# What does this DnaA domain want from a small binder?

The target is the C-terminal domain-containing protein of the chromosomal replication initiator DnaA, from Pseudomonadota: MKEYIFKQYTENICTHLGIESSDLFVKSREAGVVEARQLLFYLCHDKRQMKFTEIKSYADKVGLVQDVSNIAHAVHSFKAKVDKDPDLLHIIQKLNKIEH

The binder is an 84-residue miniprotein, and the starting design is: NKPRKGVIGFMIKNIEKRNKELVSSEEAKRKAEEAARILRGDPTKAEKARVRELMREIYEAASPENKAKVKQVADSAEILVERQ

The two are predicted to dock like this:
Amino acid sequence: MKEYIFKQYTENICTHLGIESSDLFVKSREAGVVEARQLLFYLCHDKRQMKFTEIKSYADKVGLVQDVSNIAHAVHSFKAKVDKDPDLLHIIQKLNKIEH
Amino acid sequence: NKPRKGVIGFMIKNIEKRNKELVSSEEAKRKAEEAARILRGDPTKAEKARVRELMREIYEAASPENKAKVKQVADSAEILVERQ
Repeated sequence: MKEYIFKQYTENICTHLGIESSDLFVKSREAGVVEARQLLFYLCHDKRQMKFTEIKSYADKVGLVQDVSNIAHAVHSFKAKVDKDPDLLHIIQKLNKIEH
Repeated sequence: NKPRKGVIGFMIKNIEKRNKELVSSEEAKRKAEEAARILRGDPTKAEKARVRELMREIYEAASPENKAKVKQVADSAEILVERQ
């Protein structure tokens, strides 16, 4: 179920970054938190084929209110980073360890 | 070497912070600091091996009640060692 996968990505990201899941769901301007949200949306869209509207639906349920355009921008911004940074690619592969 | 920002920077900070919290000896805390310095750079193959050695030594230095937590931190470090 896609919502379960969204929640598992959230937990996995938070564990390795040493932040609380509530930190992701509060609109923080801290660069690491902003990038962690981008990573969450990227994994959902790129690895699990979730539409931006589906991601918005799951984010709304946890109190992270984001417009579809903001989610799309986050995914595209993070993808551009991944394309230019092999270190991020390897980290994504490890953080994508949810039982598919 | 400039501090790594974003997701990777948070992971490295978390690794260093948790290891220093979970051990009591100053020698083990210095090993945690060395590992973080290596991870912030662009480590060579030998430097990656040094990080793995440091994580083992930190694990051995941790008290029995903290060893499981140190192992979890070492797993995060292994993710970073395997990058590139």

DnaA starts chromosome replication in bacteria. Everything below, structures and outcomes alike, comes from computer models, not from experiments.

Where does the starting design sit? Its first helix lies against a greasy patch of the target built around Leu17, Val33 and Ile91. Binder residues Val7, Ile8, Phe10 and Met11 fill this patch, while Asn14 reaches the backbone of the target's His16. The binder's last helix runs beside the target's His90, Ile91 and Lys94, using Ser76, Ile79, Leu80, Glu82 and Arg83. In the loop before the first helix, Arg4 forms a salt bridge with the target's Asp85.

Each step below tries one or more mutations on the best design so far.

## 1. Arg4Met, Phe10Gly and Asn14Asp

Does combining Arg4Met, Phe10Gly and Asn14Asp improve predicted binding to the target?

No, the model predicts a large regression, and the best design so far stays. Arg4 pairs with the target's Asp85, Phe10 covers Leu17, Ile19 and Val33, and Asn14 bonds to the backbone of His16. With all three changed, the model finds no reliable placement for the binder. Glycine has no side chain to fill Phe10's space, which probably hurts, though the three effects can't be separated.

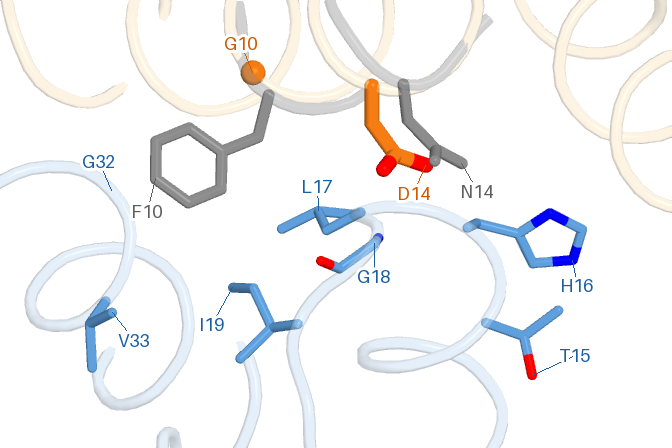
Close-up of Asn14Asp and Phe10Gly near the target's His16, Leu17, Ile19 and Val33, with the old side chains gray, the new ones orange and the target's residues blue. Throughout, dashed lines are the polar contacts of just the one model drawn; a bond that most other predictions lack is treated as absent in the text.

## 2. Gly6Glu, Ile8Ser and Met11Leu

If Gly6Glu, Ile8Ser and Met11Leu were built together, would the variant beat the best design so far?

Probably not; it is predicted to fall far short, and it is set aside. Ile8 rests on the target's Leu88 and Ile91, Met11 on His16, Leu17 and Ile91, and Gly6 only grazes Gly32 and Glu35. The variant's pose is too uncertain to show what replaces these contacts. One likely factor is Ser8, which is small and polar where the target offers greasy side chains.

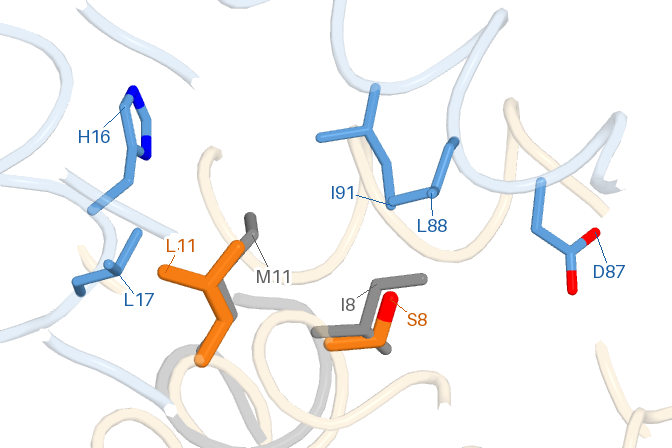
Close-up of Met11Leu and Ile8Ser, laid onto the earlier design's pose, near the target's Leu17, Leu88 and Ile91.

## 3. Gly6Val, Met11Gln and Ile79Arg

Which way does predicted affinity for the target move with Gly6Val, Met11Gln and Ile79Arg?

Sharply downward, so the best design so far is unchanged. In that design, Ile79 packs against the target's Ile91 and Lys94, and Met11 also leans on Ile91. The model can't place the variant with confidence. Arg79 would bring a positive charge close to the target's own positive Lys94, a plausible source of trouble, but the other two mutations may matter as much.

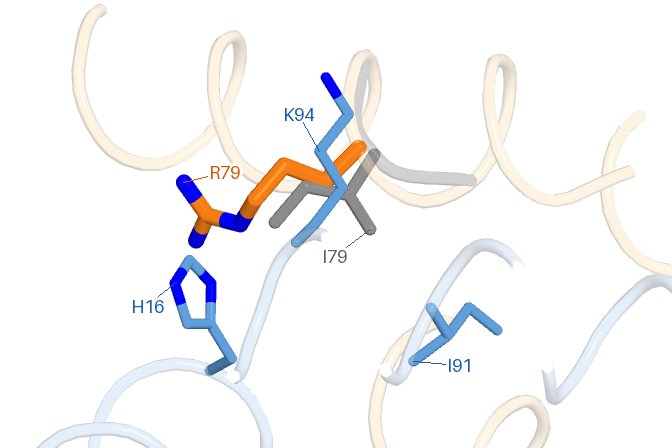
Close-up of Ile79Arg, laid onto the earlier design's pose, near the target's His16, Ile91 and Lys94.

## 4. Gly6Arg, Val7Ala and Met11Lys

Is the variant with Gly6Arg, Val7Ala and Met11Lys an improvement over the best design so far?

No, it's a long step backward by prediction, and it is dropped. Val7 packs on the target's Leu17, Glu35 and Leu39, and its backbone hydrogen-bonds to Glu35. Met11 sits on Leu17 and Ile91. No dependable pose survives the change. Trimming Val7 to alanine and putting a charged lysine against greasy neighbors would both be expected to weaken the packing.

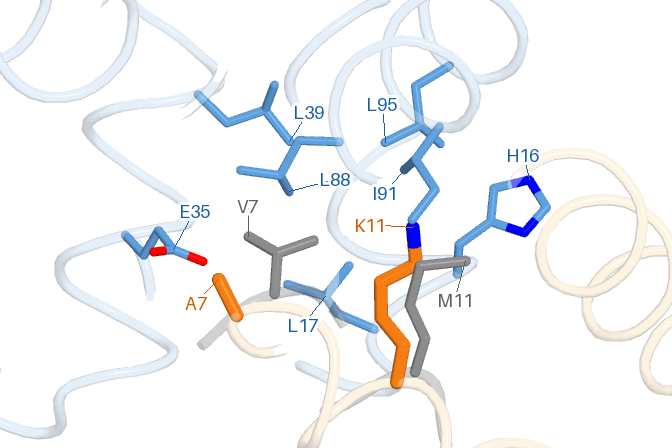
Close-up of Val7Ala and Met11Lys, laid onto the earlier design's pose, near the target's Leu17, Glu35, Leu39 and Ile91.

## 5. Val7Leu and Phe10Leu

Is the interaction with the target likely to be reinforced by Val7Leu plus Phe10Leu?

No, it is likely left about as it is, and the variant isn't carried forward. Leu7 keeps all of Val7's contacts and adds the target's Ala36. Leu10 holds on to Leu17 and Gly32 but gives up Phe10's contacts with Ile19, Glu30 and Val33. The larger side chain at 7 may offset the smaller one at 10, which would fit an even result.

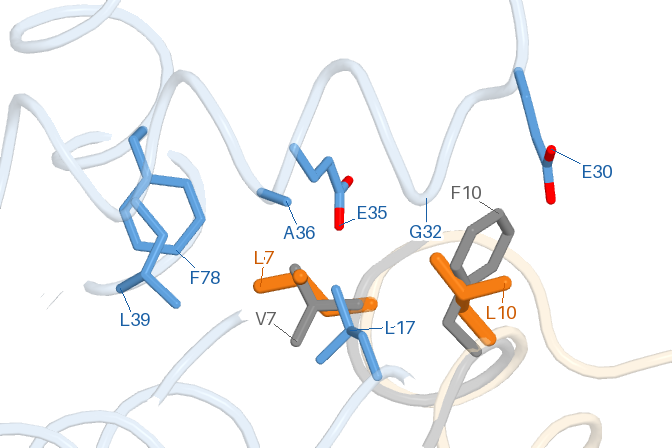
Close-up of Val7Leu and Phe10Leu near the target's Leu17, Gly32, Glu35 and Ala36.

## 6. Phe10Leu, Met11Gln and Leu80Val

Does the triple variant Phe10Leu, Met11Gln and Leu80Val bind the target better, by prediction?

No, it's a regression, and the best design so far remains. Leu10 again touches only Leu17 and Gly32. Gln11 keeps His16 and Leu17 but loses the target's Ile91, and Val80 also lets go of Ile91. Elsewhere, Ser76 drops its hydrogen bond to His16. Polar glutamine is probably a poor match for greasy Ile91, though the loss belongs to the whole set.

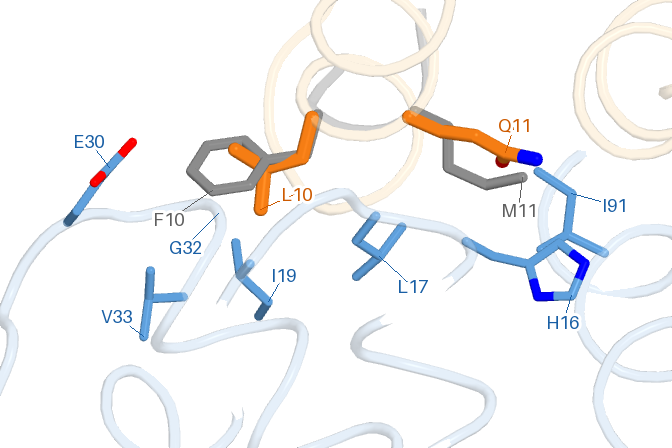
Close-up of Phe10Leu and Met11Gln near the target's His16, Leu17, Gly32 and Ile91.

## 7. Lys5Trp, Val7Glu and Asn14Gln

Suppose Lys5Trp, Val7Glu and Asn14Gln were made together: would the result outdo the best design so far?

Probably not; the model expects it to fall far short, so nothing changes. Lys5 has no steady contact to lose. Val7 does, against the target's Leu17, Glu35 and Leu39, and Asn14 holds the backbone of His16. The variant yields no trustworthy pose. Glu7 would place a negative charge beside the target's negative Glu35, a likely but unproven part of the problem.

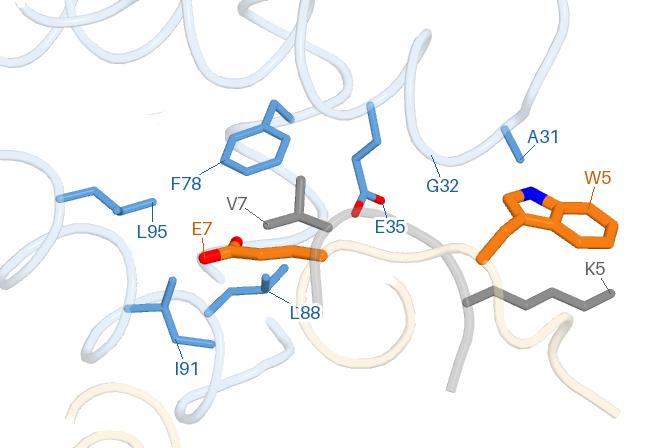
Close-up of Val7Glu and Lys5Trp, laid onto the earlier design's pose, near the target's Gly32, Glu35 and Ile91.

## 8. Pro43Met and Glu82Thr

In which direction does predicted affinity go with Pro43Met and Glu82Thr?

Upward, and both mutations are carried forward in a new best design. Residue 43 has no steady contact with the target before or after. Glu82 gives up its salt bridge with Lys94, and Thr82 hydrogen-bonds to the target's His90 instead. Ile8 gains contact with Asp87, while Leu80 loses Ile91. A small polar side chain may simply suit His90, but this pairing doesn't show which mutation helps.

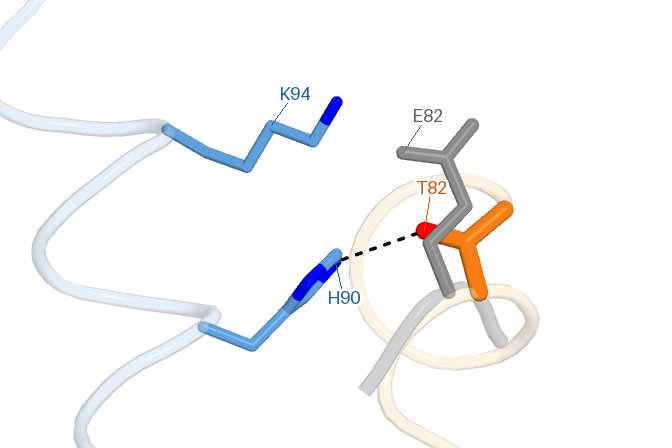
Close-up of Glu82Thr near the target's His90 and Lys94.

## 9. Ala36Val and Gln72Lys

Do Ala36Val and Gln72Lys make a variant that improves on the best design so far?

No, it's predicted to be on par, and the best design so far is kept. Neither binder residue has a steady contact with the target, before or after. Small shifts appear nearby: Ile79 packs on His16 but loses its backbone hydrogen bond to His90, while Thr82 gains one from its own backbone. With no direct contact at either site, little change is unsurprising.

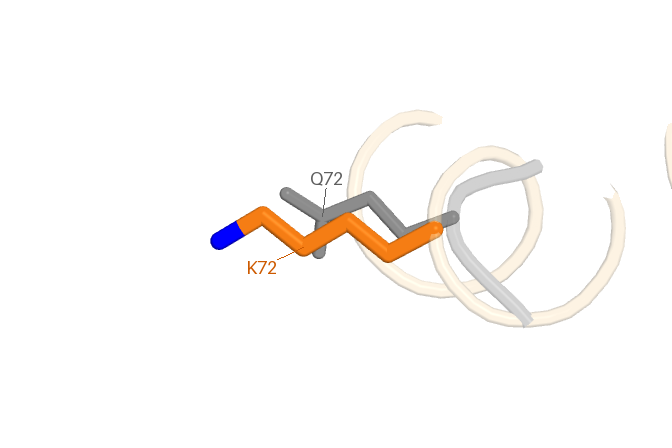
Close-up of Gln72Lys, with no target residue close enough to be drawn.

## 10. Met11Arg and Ser76Gln

Are Met11Arg and Ser76Gln likely to reinforce the interaction with the target?

No, the interaction is likely to be badly undermined, and the variant is discarded. Met11 packs on the target's His16, Leu17 and Ile91, and Ser76 hydrogen-bonds to His16. After the change, the model no longer commits to one arrangement. A charged arginine amid Leu17 and Ile91 is a reasonable suspect, but the larger Gln76 can't be cleared.

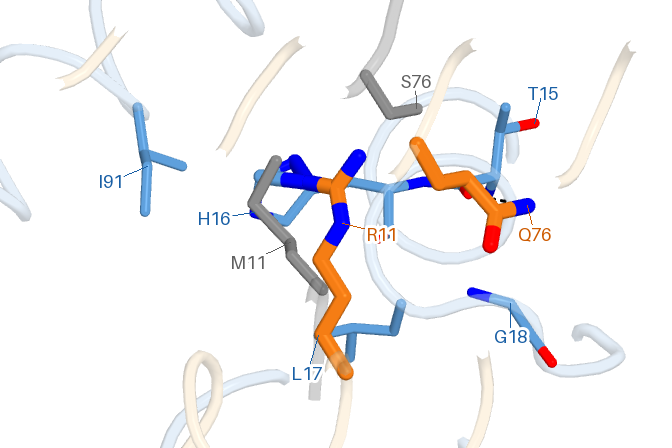
Close-up of Met11Arg and Ser76Gln near the target's His16, Leu17 and Ile91.

## 11. Ile79Tyr and Arg83Asn

Does the variant carrying Ile79Tyr and Arg83Asn represent a predicted gain in binding?

No, it's a large regression, and the best design so far holds. Here Ile79 packs on the target's Lys94 and its backbone bonds to His90, while Arg83 packs on His90 and forms a salt bridge with Asp87. The variant has no pose worth reading in detail. Asn83 carries no charge, so it can't replace that salt bridge, which likely contributes; bulky Tyr79 may too.

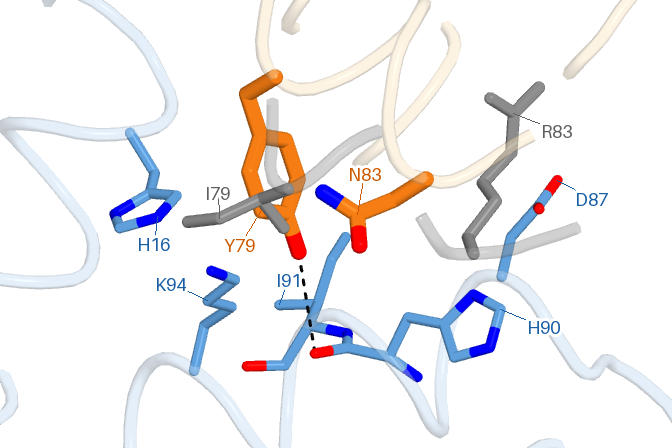
Close-up of Ile79Tyr and Arg83Asn near the target's Asp87, His90, Ile91 and Lys94.

## 12. Arg4Glu, Asn14Gln and Leu80Glu

Would a binder built with Arg4Glu, Asn14Gln and Leu80Glu be expected to win against the best design so far?

Probably not; it is predicted to fall short, and it isn't adopted. Arg4 now bridges to both Asp85 and Asp87 of the target, and Glu4 keeps neither. Gln14 bonds to the backbone of Leu17 rather than Thr15 and His16, and loses Gly18. Glu80 only grazes the target, and Met11 loses Leu17 and Ile91. Reversing the charge at 4, opposite two acids, is a likely cost.

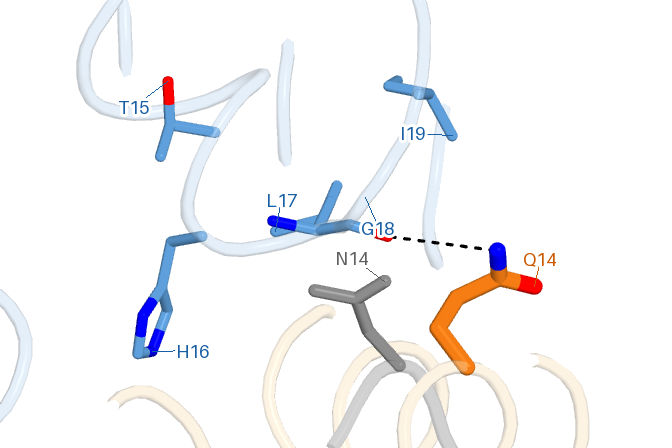
Close-up of Asn14Gln near the target's Thr15, His16, Leu17 and Gly18.

## 13. Gly6Leu and Ile79Val

Where does predicted affinity for the target head with Gly6Leu and Ile79Val?

Downward, so both are left behind. The contacts don't explain why. Leu6 packs on the target's Ala31 and Gly32, and its backbone hydrogen-bonds to Glu35, all more than Gly6 manages. Val79 keeps Ile79's contacts with His90 and Lys94. The only listed loss is Ile8's contact with Asp87, which seems a thin reason by itself.

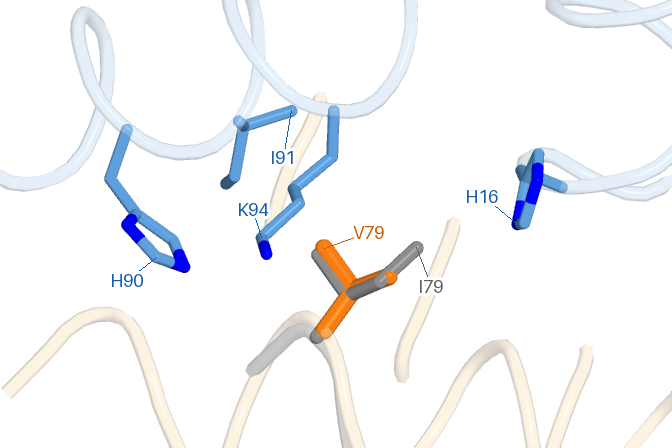
Close-up of Ile79Val near the target's His16, His90, Ile91 and Lys94.

## 14. Phe10Leu, Ala49Glu and Ser76Asp

Is the variant with Phe10Leu, Ala49Glu and Ser76Asp better than the best design so far?

Yes, it's a predicted improvement, and all three mutations are carried forward. Leu10 keeps the target's Leu17, Ile19 and Gly32 but loses Glu30 and Val33. Asp76 keeps Ser76's hydrogen bond to His16 and now packs on it as well; residue 49 touches nothing steadily. Acidic Asp76 may suit His16, but the gain can't be assigned to any one mutation.

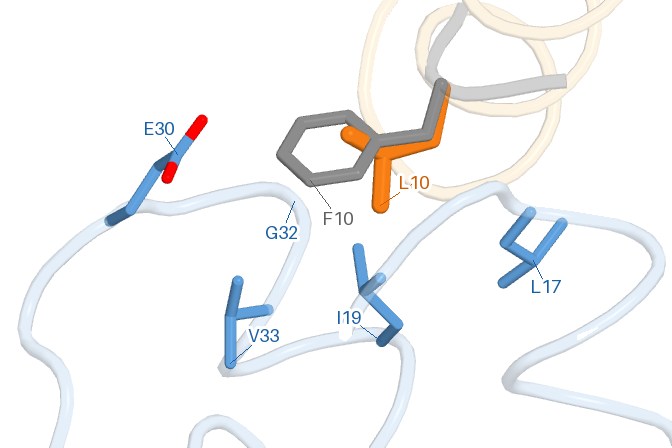
Close-up of Phe10Leu near the target's Leu17, Ile19, Gly32 and Val33.

## 15. Val7Leu, Leu80Lys and Gln84Glu

Can Val7Leu, Leu80Lys and Gln84Glu be expected to strengthen the hold on the target?

No, they likely undermine it, and the best design so far stands. That's despite new contacts: Leu7 reaches the target's Leu39, Phe78 and Leu88, and Lys80 forms a salt bridge with Asp87. Against this, Lys80 gives up Ile91, Met11 loses Leu17 and Asp76 no longer packs on His16. Perhaps the new charge pair doesn't repay the lost greasy packing.

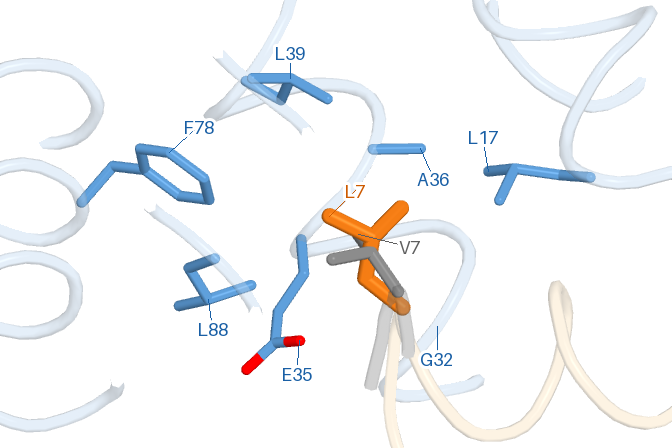
Close-up of Val7Leu near the target's Leu17, Glu35, Leu39, Phe78 and Leu88.

## 16. Met11Gln and Arg83Tyr

Do Met11Gln and Arg83Tyr together bring better predicted binding?

No, they bring a regression, and neither is kept. Gln11 swaps Met11's packing on the target's Leu17 and Ile91 for contact and a hydrogen bond with His16. Tyr83 bonds to His90 but loses the salt bridge with Asp87. Asp76 also switches from His16 to a salt bridge with Lys94. Uncharged Tyr83 can't pair with Asp87 as arginine does, a probable part of the loss.

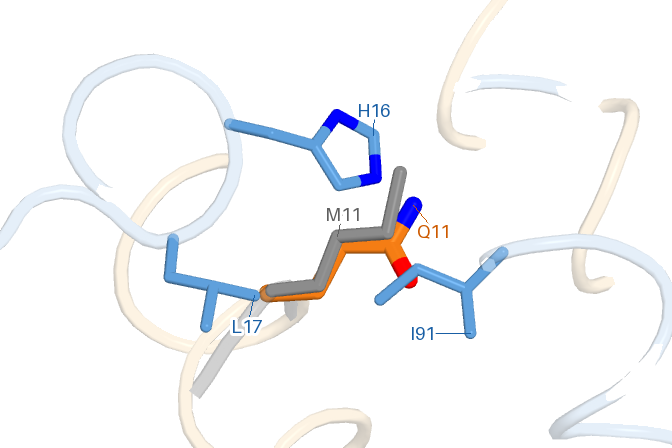
Close-up of Met11Gln near the target's His16, Leu17 and Ile91.

## 17. Val7Leu and Thr82Glu

Put Val7Leu and Thr82Glu into the best design so far: does the model expect the new version to come out ahead?

Probably not; it is predicted to fall short and is passed over. Leu7 keeps Val7's contacts and adds the target's Leu39. Glu82 has no steady contact, where Thr82 at least brushes His90. Nearby, Arg83 loses its salt bridge with Asp87, and Ile79 loses Ile91. Losing that charge pair is a plausible reason, though not one that can be pinned on either mutation.

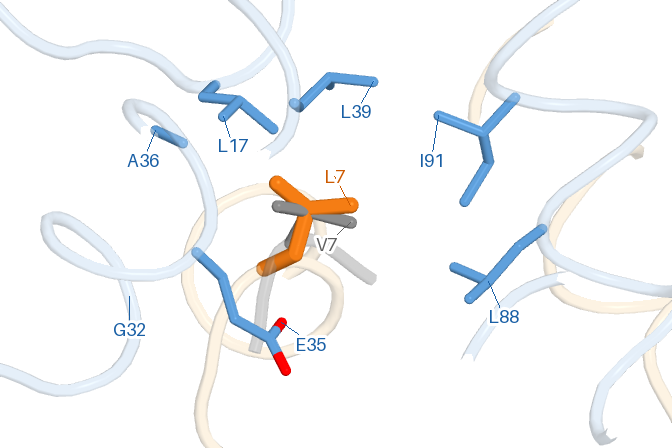
Close-up of Val7Leu near the target's Leu17, Glu35, Ala36 and Leu39.

## 18. Glu21Arg, Glu60Asp and Asp76Ser

Which direction does predicted affinity take with Glu21Arg, Glu60Asp and Asp76Ser?

Upward, and all three are carried forward. Residues 21 and 60 have no steady contact with the target. Ser76 returns and keeps both the hydrogen bond and the packing on His16. Lys13 gains a salt bridge with the target's Glu30, and Met11 regains His16, while Asn14 loses its bonds to the backbone of Thr15 and His16. These mixed changes don't reveal which mutation matters.

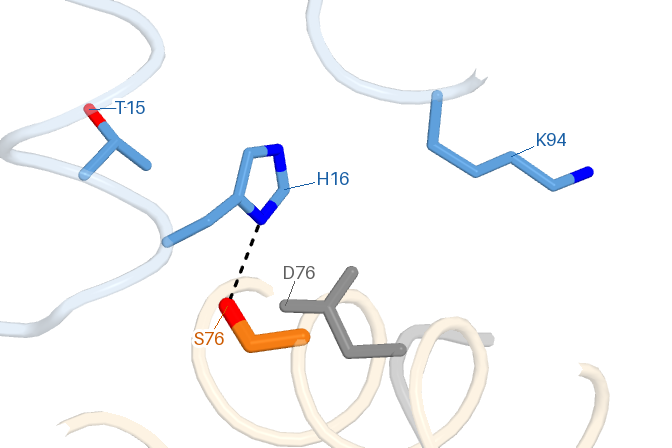
Close-up of Asp76Ser near the target's Thr15, His16 and Lys94.

## Where does the design end up?

The version from step 18 is the overall best, predicted to be far better than the start. It differs by Phe10Leu, Glu21Arg, Pro43Met, Ala49Glu, Glu60Asp and Glu82Thr: NKPRKGVIGLMIKNIEKRNKRLVSSEEAKRKAEEAARILRGDMTKAEKERVRELMREIYDAASPENKAKVKQVADSAEILVTRQ

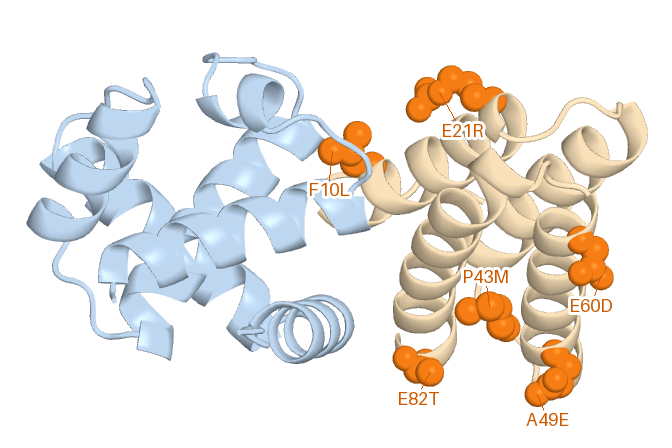
The whole final complex, with the target pale blue, the binder pale orange and the side chains that differ from the start shown as orange spheres.

## What does this target want from a binder?

Which positions carry the interface? The predictions favor a greasy face on the first helix. Position 7 wants valine: leucine is at best even, and the designs with alanine or glutamate do far worse. Position 11 wants methionine, since every design with leucine, glutamine, lysine or arginine there loses, though always alongside other mutations. Leucine serves at position 10 in the final design, but its results vary with its partners, and the one glycine variant fails badly. Ile8 has a single test, a losing one with serine.

What belongs on the last helix? Isoleucine at 79 is favored over arginine, tyrosine and valine. A small polar residue suits position 76, beside the target's His16, where serine and aspartate both appear in improved designs. Threonine at 82, near His90, also arrives with an improvement.

Where does charge help? Arginines at 4 and 83 face the target's Asp85 and Asp87, and every design that replaces either one loses.

What is best avoided? The predictions speak against charged or polar side chains facing Leu17 and Ile91, against replacing Asn14 with aspartate or glutamine, and against filling in Gly6. Most of these mutations were tested in groups, so each lesson is a lean, not a proof.